Scientist: The site's most distinctive residue is an arginine on a helix of the target, acylphosphatase, with aromatic and charged side chains of our nanobody gathered around it. Numbering runs sequentially along each chain, without an antibody scheme.

Target: MDRAVRIIIHGRVQGVGFRYHARLKGRELKLRGYVRNLPDGSVEVVVRGPQIRIDAFLVFCRRGSPVARVERVEVRELRPGEADGLQGFEIRH

Starting nanobody: QVQLQESGGGLVQPGGSLRLSCAASGSISSILFVGWYRQPPGKQREWVATIFRSGSIFYADSVKGRFAISRDNAKNTVYLQMNDLKPEDTAVYYCNAIRGGSESWGQGTQVTVSS

Here is the predicted structure of the unmutated complex.
């Protein structure tokens, strides 16, 4: 059974390649979802897939991309209907 | 919100062992994950290991095979067993945890590996 989470990443995370690396990681892990910048300077990820692959993705999120500085991560588990319509793993604007 | 307190740091010779503890307020069974990080002198904080509520465990390459993370739900504590310690393991070690969508950090415990 697939799980889904919404992740908000705070820190120096925009303009530092975070979304590019998040897409690479999400696709490597065969997860569905998206990553996008939020107006407050944070990054949002919604991701759906098997729990172990989501866990591996969360390790990436807390570590960040090579030049990013992740200061705080918020995670909310989503109900099944909240992550409908996800195909592939894409950057959204 | 969860409050975290690290303990178990100290001075140890190369090749020695230490066990760090990260004690959490309240039940750790509701905590999504607990991670260990370390900050070496004059360097940025780096990830060490993470244990998830699901039971998944992940390690940084630099500590794989030497460090072991575990948890004791009855004591609301996560442990980091550090074996075969090296001078480059010298750092302030921090734990962090997420409960209810909020992330918390401990204040840190010093580990010094020196002859």
């Amino acid at each position: 059974m697939d799980r889904a989470v919404r992740i908000i990443i705070h820190g120096r995370v925009q303009g530092v390649g975070f979304r590019y690396h998040a897409r690479l990681k999400g696709r490597e892990l065969k997860l569905r979802g998206y990553v996008r910048n939020l107006p407050d300077g944070s990054v949002e990820v919604v991701v759906r897939g098997p729990q172990i692959r989501i866990d591996a993705f969360l390790v990436f999120c807390r570590r960040g991309s090579p030049v990013a500085r992740v200061e705080r991560v918020e995670v909310r588990e989503l109900r099944p209907g909240e992550a409908d319509g996800l195909q592939g793993f894409e950057i959204r604007h | 919100q969860v409050q975290l307190q690290e303990s178990g740091g100290g001075l140890v010779q190369p090749g020695g062992s230490l066990r760090l503890s990260c004690a959490a307020s309240g039940s750790i069974s509701s905590i999504l994950f607990v991670g260990w990080y370390r900050q070496p002198p004059g360097k940025q904080r780096e990830w060490v290991a993470t244990i998830f509520r699901s039971g998944s465990i992940f390690y940084a390459d630099s500590v794989k095979g030497r460090f072991a993370i575990s948890r004791d739900n009855a004591k609301n504590t996560v442990y980091l067993q550090m074996n075969d310690l090296k001078p480059e393991d010298t750092a302030v070690y921090y734990c962090n945890a997420i409960r209810g969508g909020s992330e918390s950090w401990g204040q840190g415990t010093q580990v010094t590996v020196s002859s």

Colleague: That is the target's R62. The nanobody's CDR2 lies on the same helix, while CDR1 and CDR3 reach the neighbouring strand. All structures and outcomes here are computed, from comparisons of predicted interfaces, rather than measured.

Scientist: The first trial is L32D in CDR1. Which way does binding move?

Colleague: Sharply downward, in the prediction. The binder's L32 rests against target V75, and with aspartate no reliable complex emerges. A charge probably suits that greasy contact poorly.

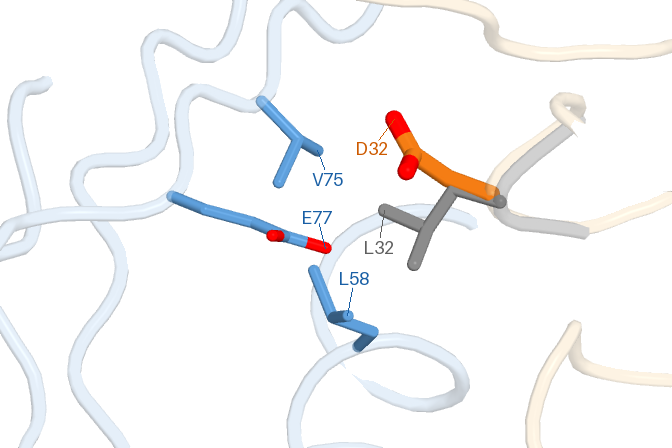
L32D laid onto the earlier pose near target L58, V75 and E77, with the old side chain gray, the new one orange and target residues blue. Here and below, any dashes link polar atoms that lie close in one sampled model; the text follows the consensus of the predictions, so the two can differ.

Scientist: After F33W/I98A, does binding go down?

Colleague: Yes, predicted binding falls steeply, and the pose becomes uncertain. Binder F33 in CDR1 has no consistent contact, while I98 in CDR3 meets target V73. Added bulk or lost packing could be responsible.

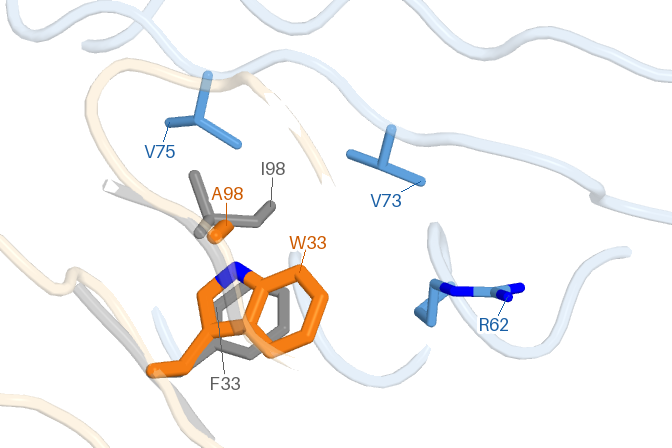
F33W/I98A laid onto the earlier pose near target R62, V73 and V75.

Scientist: What would you anticipate from S102R in CDR3?

Colleague: A predicted improvement, making this the incumbent, our best design so far. Neither serine nor arginine holds a steady contact, and binder E103 stops packing against target R72, so the contacts don't explain the gain.

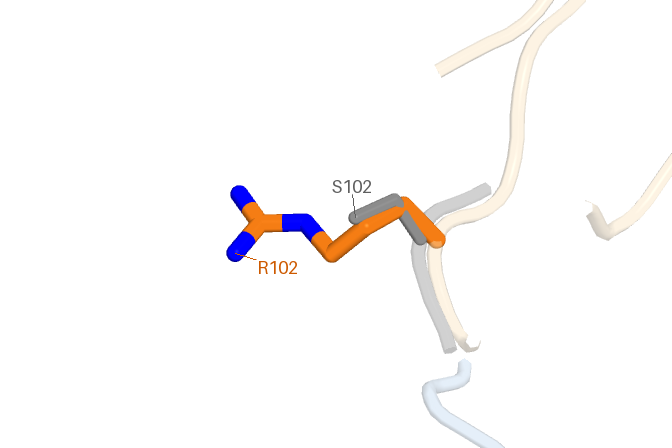
S102R, with no target residue close enough to draw.

Scientist: Is the S56T/F58Y variant, changed in CDR2, a weaker or stronger partner?

Colleague: Much weaker, the prediction suggests, with no dependable pose. Binder S56 hydrogen-bonds to target D55, and binder F58 covers D55, A56 and V59. An extra methyl or hydroxyl may disturb that fit, but the two effects can't be separated.

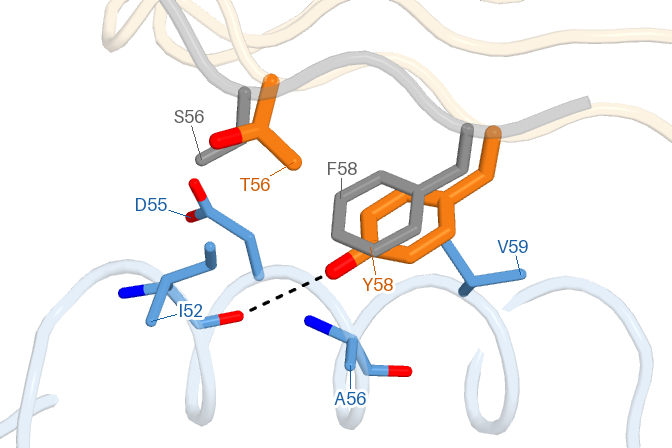
S56T/F58Y with target I52, D55, A56 and V59.

Scientist: In which direction does I98V take binding?

Colleague: Upward, as modelled, so it joins S102R in the incumbent. The isoleucine leans on target V73 and V75, whereas valine only grazes V73. A smaller hydrophobic side chain may let the loop settle, though reduced contact alone doesn't explain a gain.

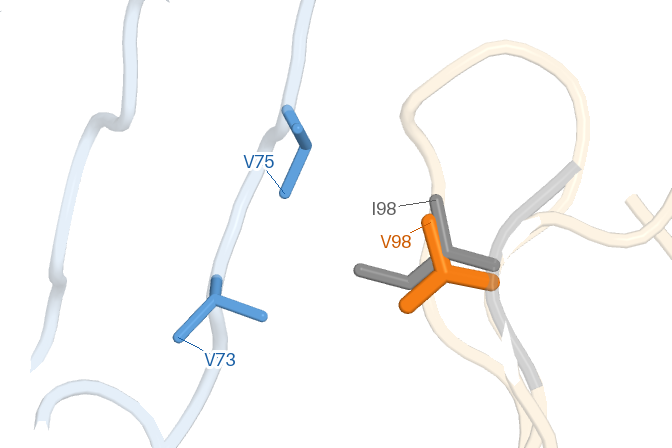
I98V with target V73 and V75.

Scientist: Does binding drop with F33W/F52K?

Colleague: Yes, it is predicted to drop heavily, with no trustworthy complex. Binder F33 only brushes target V73, but F52 in CDR2 lies across target D55, L58 and V59. Losing that ring is a plausible cause, although the tryptophan could contribute.

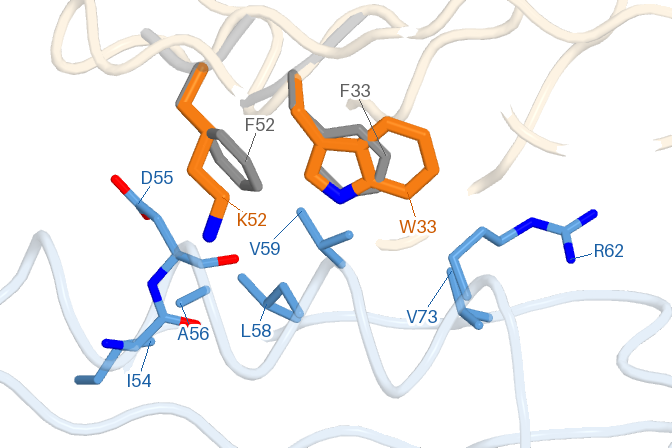
F33W/F52K laid onto the earlier pose near target D55, L58, V59, R62 and V73.

Scientist: What do you expect from F52N/F58L?

Colleague: A large computed decline, leaving the placement uncertain. These substitutions remove both binder rings that flank target D55 and V59. Polar asparagine and smaller leucine presumably cover the helix less well, though their shares are unknown.

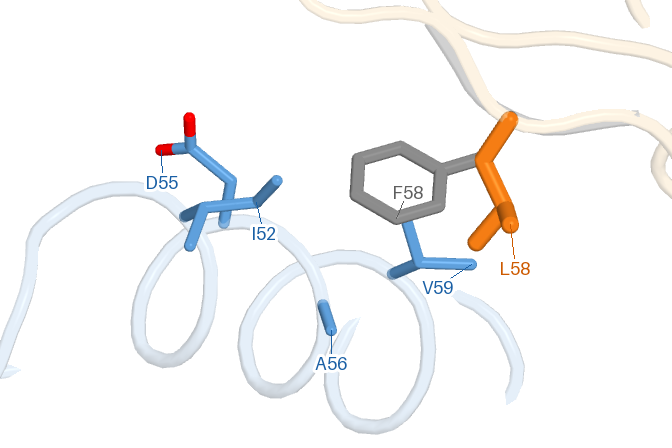
F58L laid onto the earlier pose near target I52, D55, A56 and V59.

Scientist: Does G101Y in CDR3 make a weaker or stronger partner?

Colleague: A far weaker one in the prediction, without a settled pose. Binder G101 forms a backbone-to-backbone hydrogen bond with target V75. That approach may need glycine's small size or its flexibility.

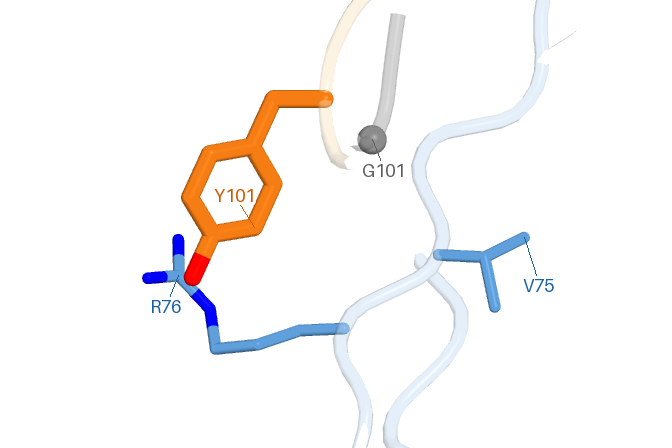
G101Y laid onto the earlier pose near target V75 and R76.

Scientist: Which way does F52K alone move binding?

Colleague: Steeply downward in the model, with no credible pose, so this substitution is damaging even without F33W. Lysine might pair with target D55, but that apparently cannot replace a ring against target L58 and V59.

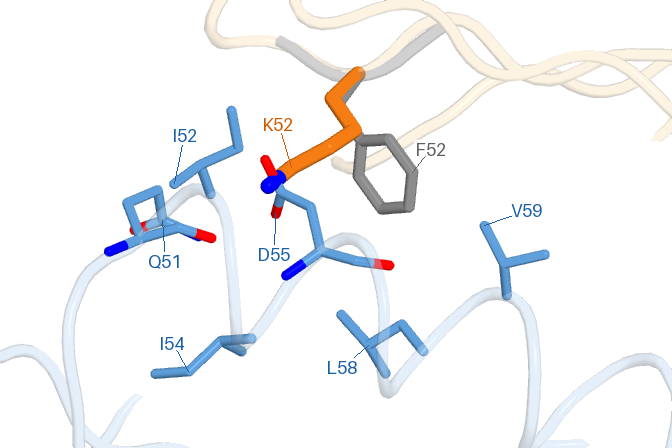
F52K laid onto the earlier pose near target D55, L58 and V59.

Scientist: Does E103Q in CDR3 lower binding?

Colleague: Yes, greatly, according to the prediction, and the pose loses its certainty. Binder E103 packs against target R62, forms a salt bridge with it and hydrogen-bonds to the backbone of target V73. Glutamine is similar in size but neutral, which points to the charge as important.

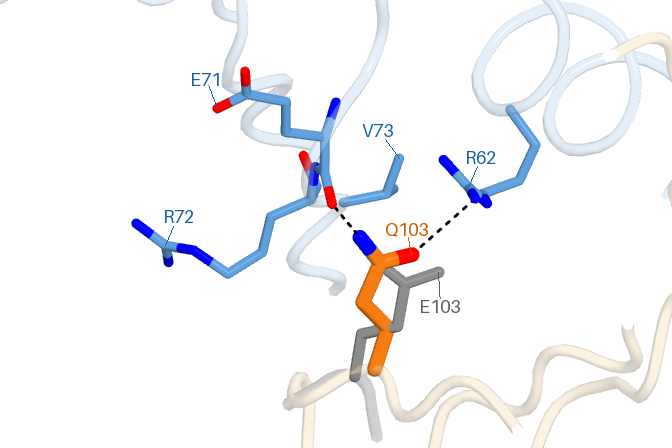
E103Q with target R62, E71, R72 and V73.

Scientist: What outcome would you anticipate for F52L?

Colleague: A severe predicted decline, with no convincing complex. Leucine keeps the position hydrophobic, so greasiness alone seems insufficient. The patch at target D55, L58 and V59 probably needs phenylalanine's broad, flat face.

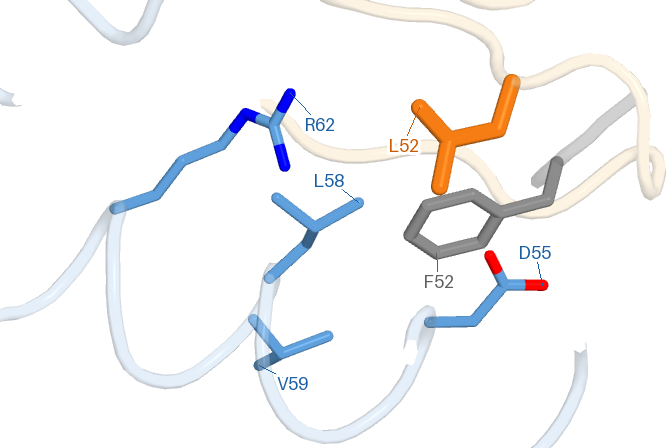
F52L with target D55, L58, V59 and R62.

Scientist: Is F52N/V98W weaker or stronger?

Colleague: Far weaker, as computed, and it has no reliable placement. The binder loses its ring on the target helix and gains a bulky one where valine just reaches target V73. Either could be responsible.

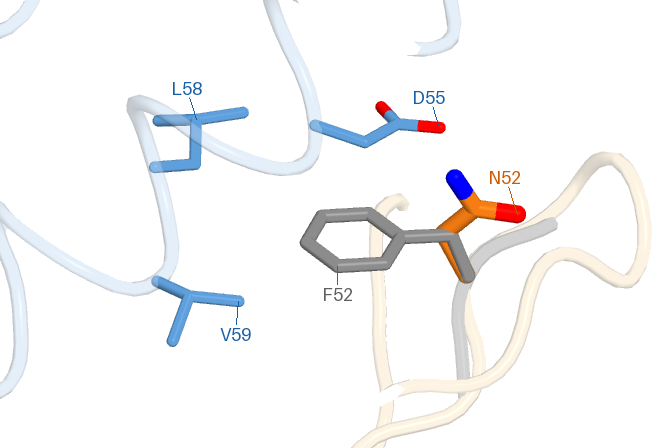
F52N laid onto the earlier pose near target D55, L58 and V59.

Scientist: What is the direction for F33L?

Colleague: Strongly downward, by prediction. Phenylalanine's light touch on target V73 gives way to no consistent contact, and binder G101 loses its backbone bond to target V75. The ring may help support the binding loops.

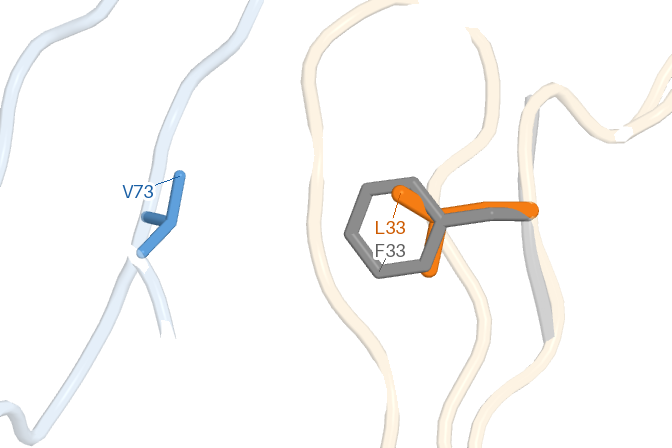
F33L with target V73.

Scientist: After R99G/E103D, both in CDR3, does binding go down?

Colleague: No, predicted binding rises greatly, and this becomes the incumbent. Binder position 99 has no steady contact either way. D103 keeps glutamate's interactions with target R62 and V73 and adds packing against R72. Binder F33 now packs against R62, N96 hydrogen-bonds to it, and T50 meets target V59.

Scientist: Is anything given up?

Colleague: Binder R53 loses its salt bridge to target E77, and G101 its bond to target V75. A shorter acid and a more flexible loop may draw the binder around R62, but neither substitution can be credited alone.

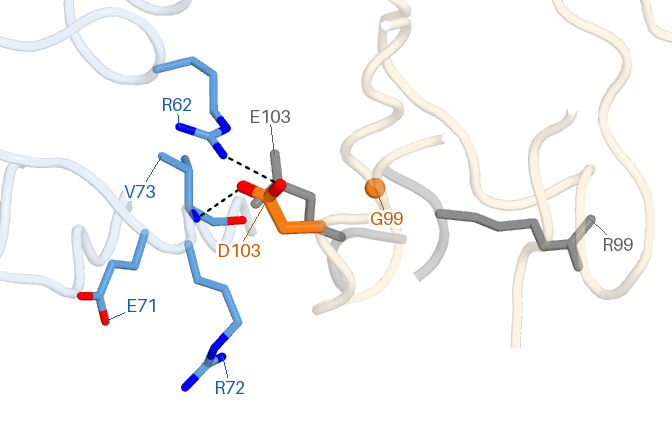
R99G/E103D with target R62, E71, R72 and V73.

Scientist: What would you expect from T50Y in CDR2?

Colleague: A large decline in modelled binding. Tyrosine keeps threonine's contact with target V59 and reaches R62, but binder D103 stops packing against R62 and V98 leaves target V73. The ring seems to crowd out more useful contacts.

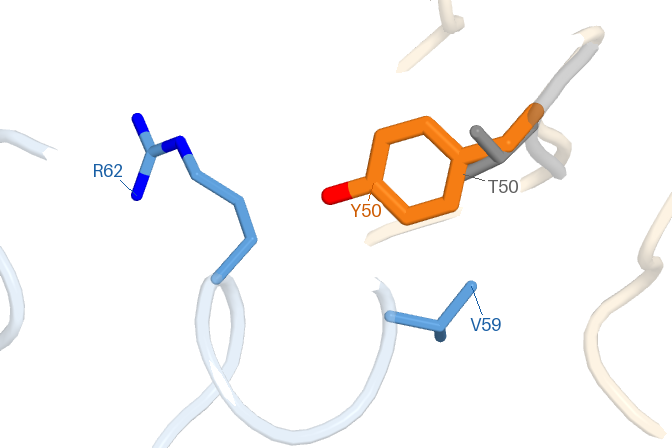
T50Y with target V59 and R62.

Scientist: Is S56K/R102Y a weaker or stronger partner?

Colleague: Weaker, the model suggests. Lysine lies against target I52 instead of bonding to D55 as serine does. Binder S54 also loses its bond to D55, and V98 its packing on target V73. Position 102 only skims V73 with either residue. The lost hydrogen bonds are a likely cause, though neither substitution is isolated.

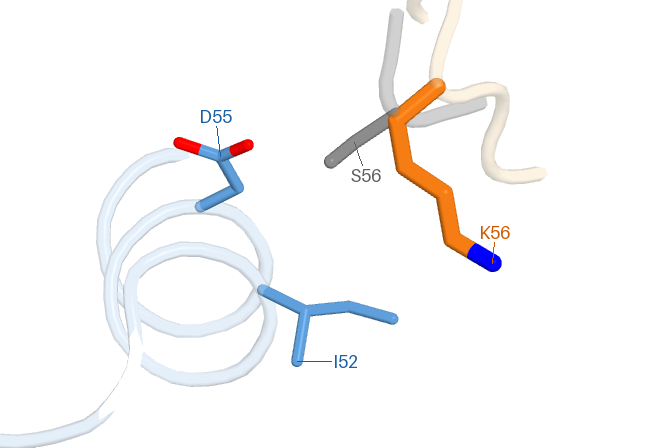
S56K with target I52 and D55.

Scientist: Which way does F33I shift binding?

Colleague: Far downward in the prediction, with no secure pose. In the incumbent, binder F33 sits against target L58 and R62. Branched isoleucine probably cannot reproduce a flat ring's fit beside arginine.

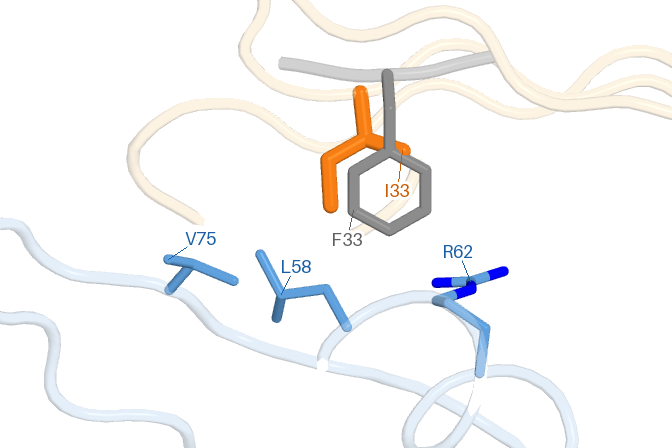
F33I with target L58, R62 and V75.

Scientist: Does binding fall with F52G?

Colleague: Yes, the predicted fall is large. Glycine gives up the ring's contacts with target L58 and V59 and hardly reaches D55. Binder F33 and N96 let go of target R62, and S56 no longer packs against D55. Binder Y37 meets R62 and R53 regains target E77, but R53 also nears the like-charged target R3. Removing the ring seems to unsettle the wider interface.

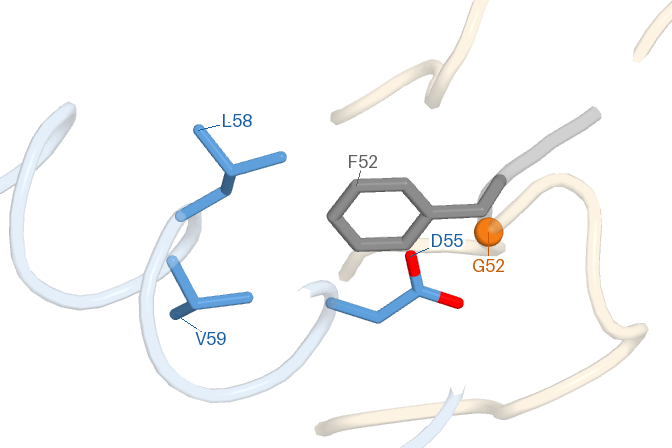
F52G with target D55, L58 and V59.

Scientist: Which design is best overall?

Colleague: The one carrying I98V/R99G/S102R/E103D. Its modelled interface is confident, and its predicted binding is far better than the starting nanobody's.

Final nanobody: QVQLQESGGGLVQPGGSLRLSCAASGSISSILFVGWYRQPPGKQREWVATIFRSGSIFYADSVKGRFAISRDNAKNTVYLQMNDLKPEDTAVYYCNAVGGGRDSWGQGTQVTVSS

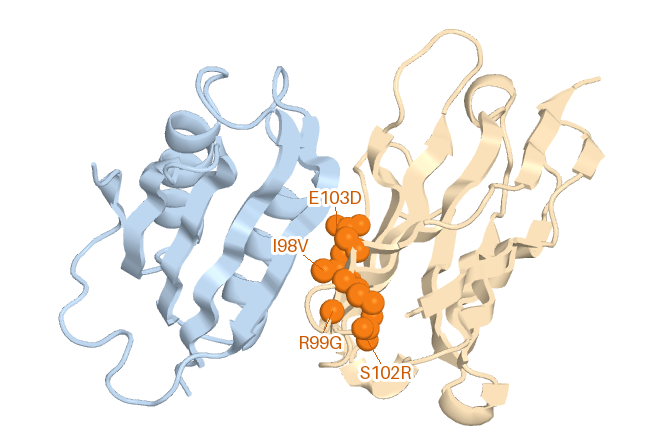
The whole final complex, with the target pale blue, the binder pale orange and side chains that differ from the start as orange spheres.

Scientist: So what does this target want from a binder?

Colleague: The predictions favor an acid at binder position 103 facing target R62, with F33, N96 and W105 around that arginine. Along the helix, they favor phenylalanine at binder 52, supported by F58 and W47 over target V59, a compact residue at 50, and serines at 54 and 56 bonding to target D55. On the strand, they favor modest hydrophobic side chains, binder L32 against target V75 and V98 against V73. They argue against neutralizing binder position 103, replacing the rings at 33 or 52, putting an acid at 32, or adding a bulky ring at 50 or 101.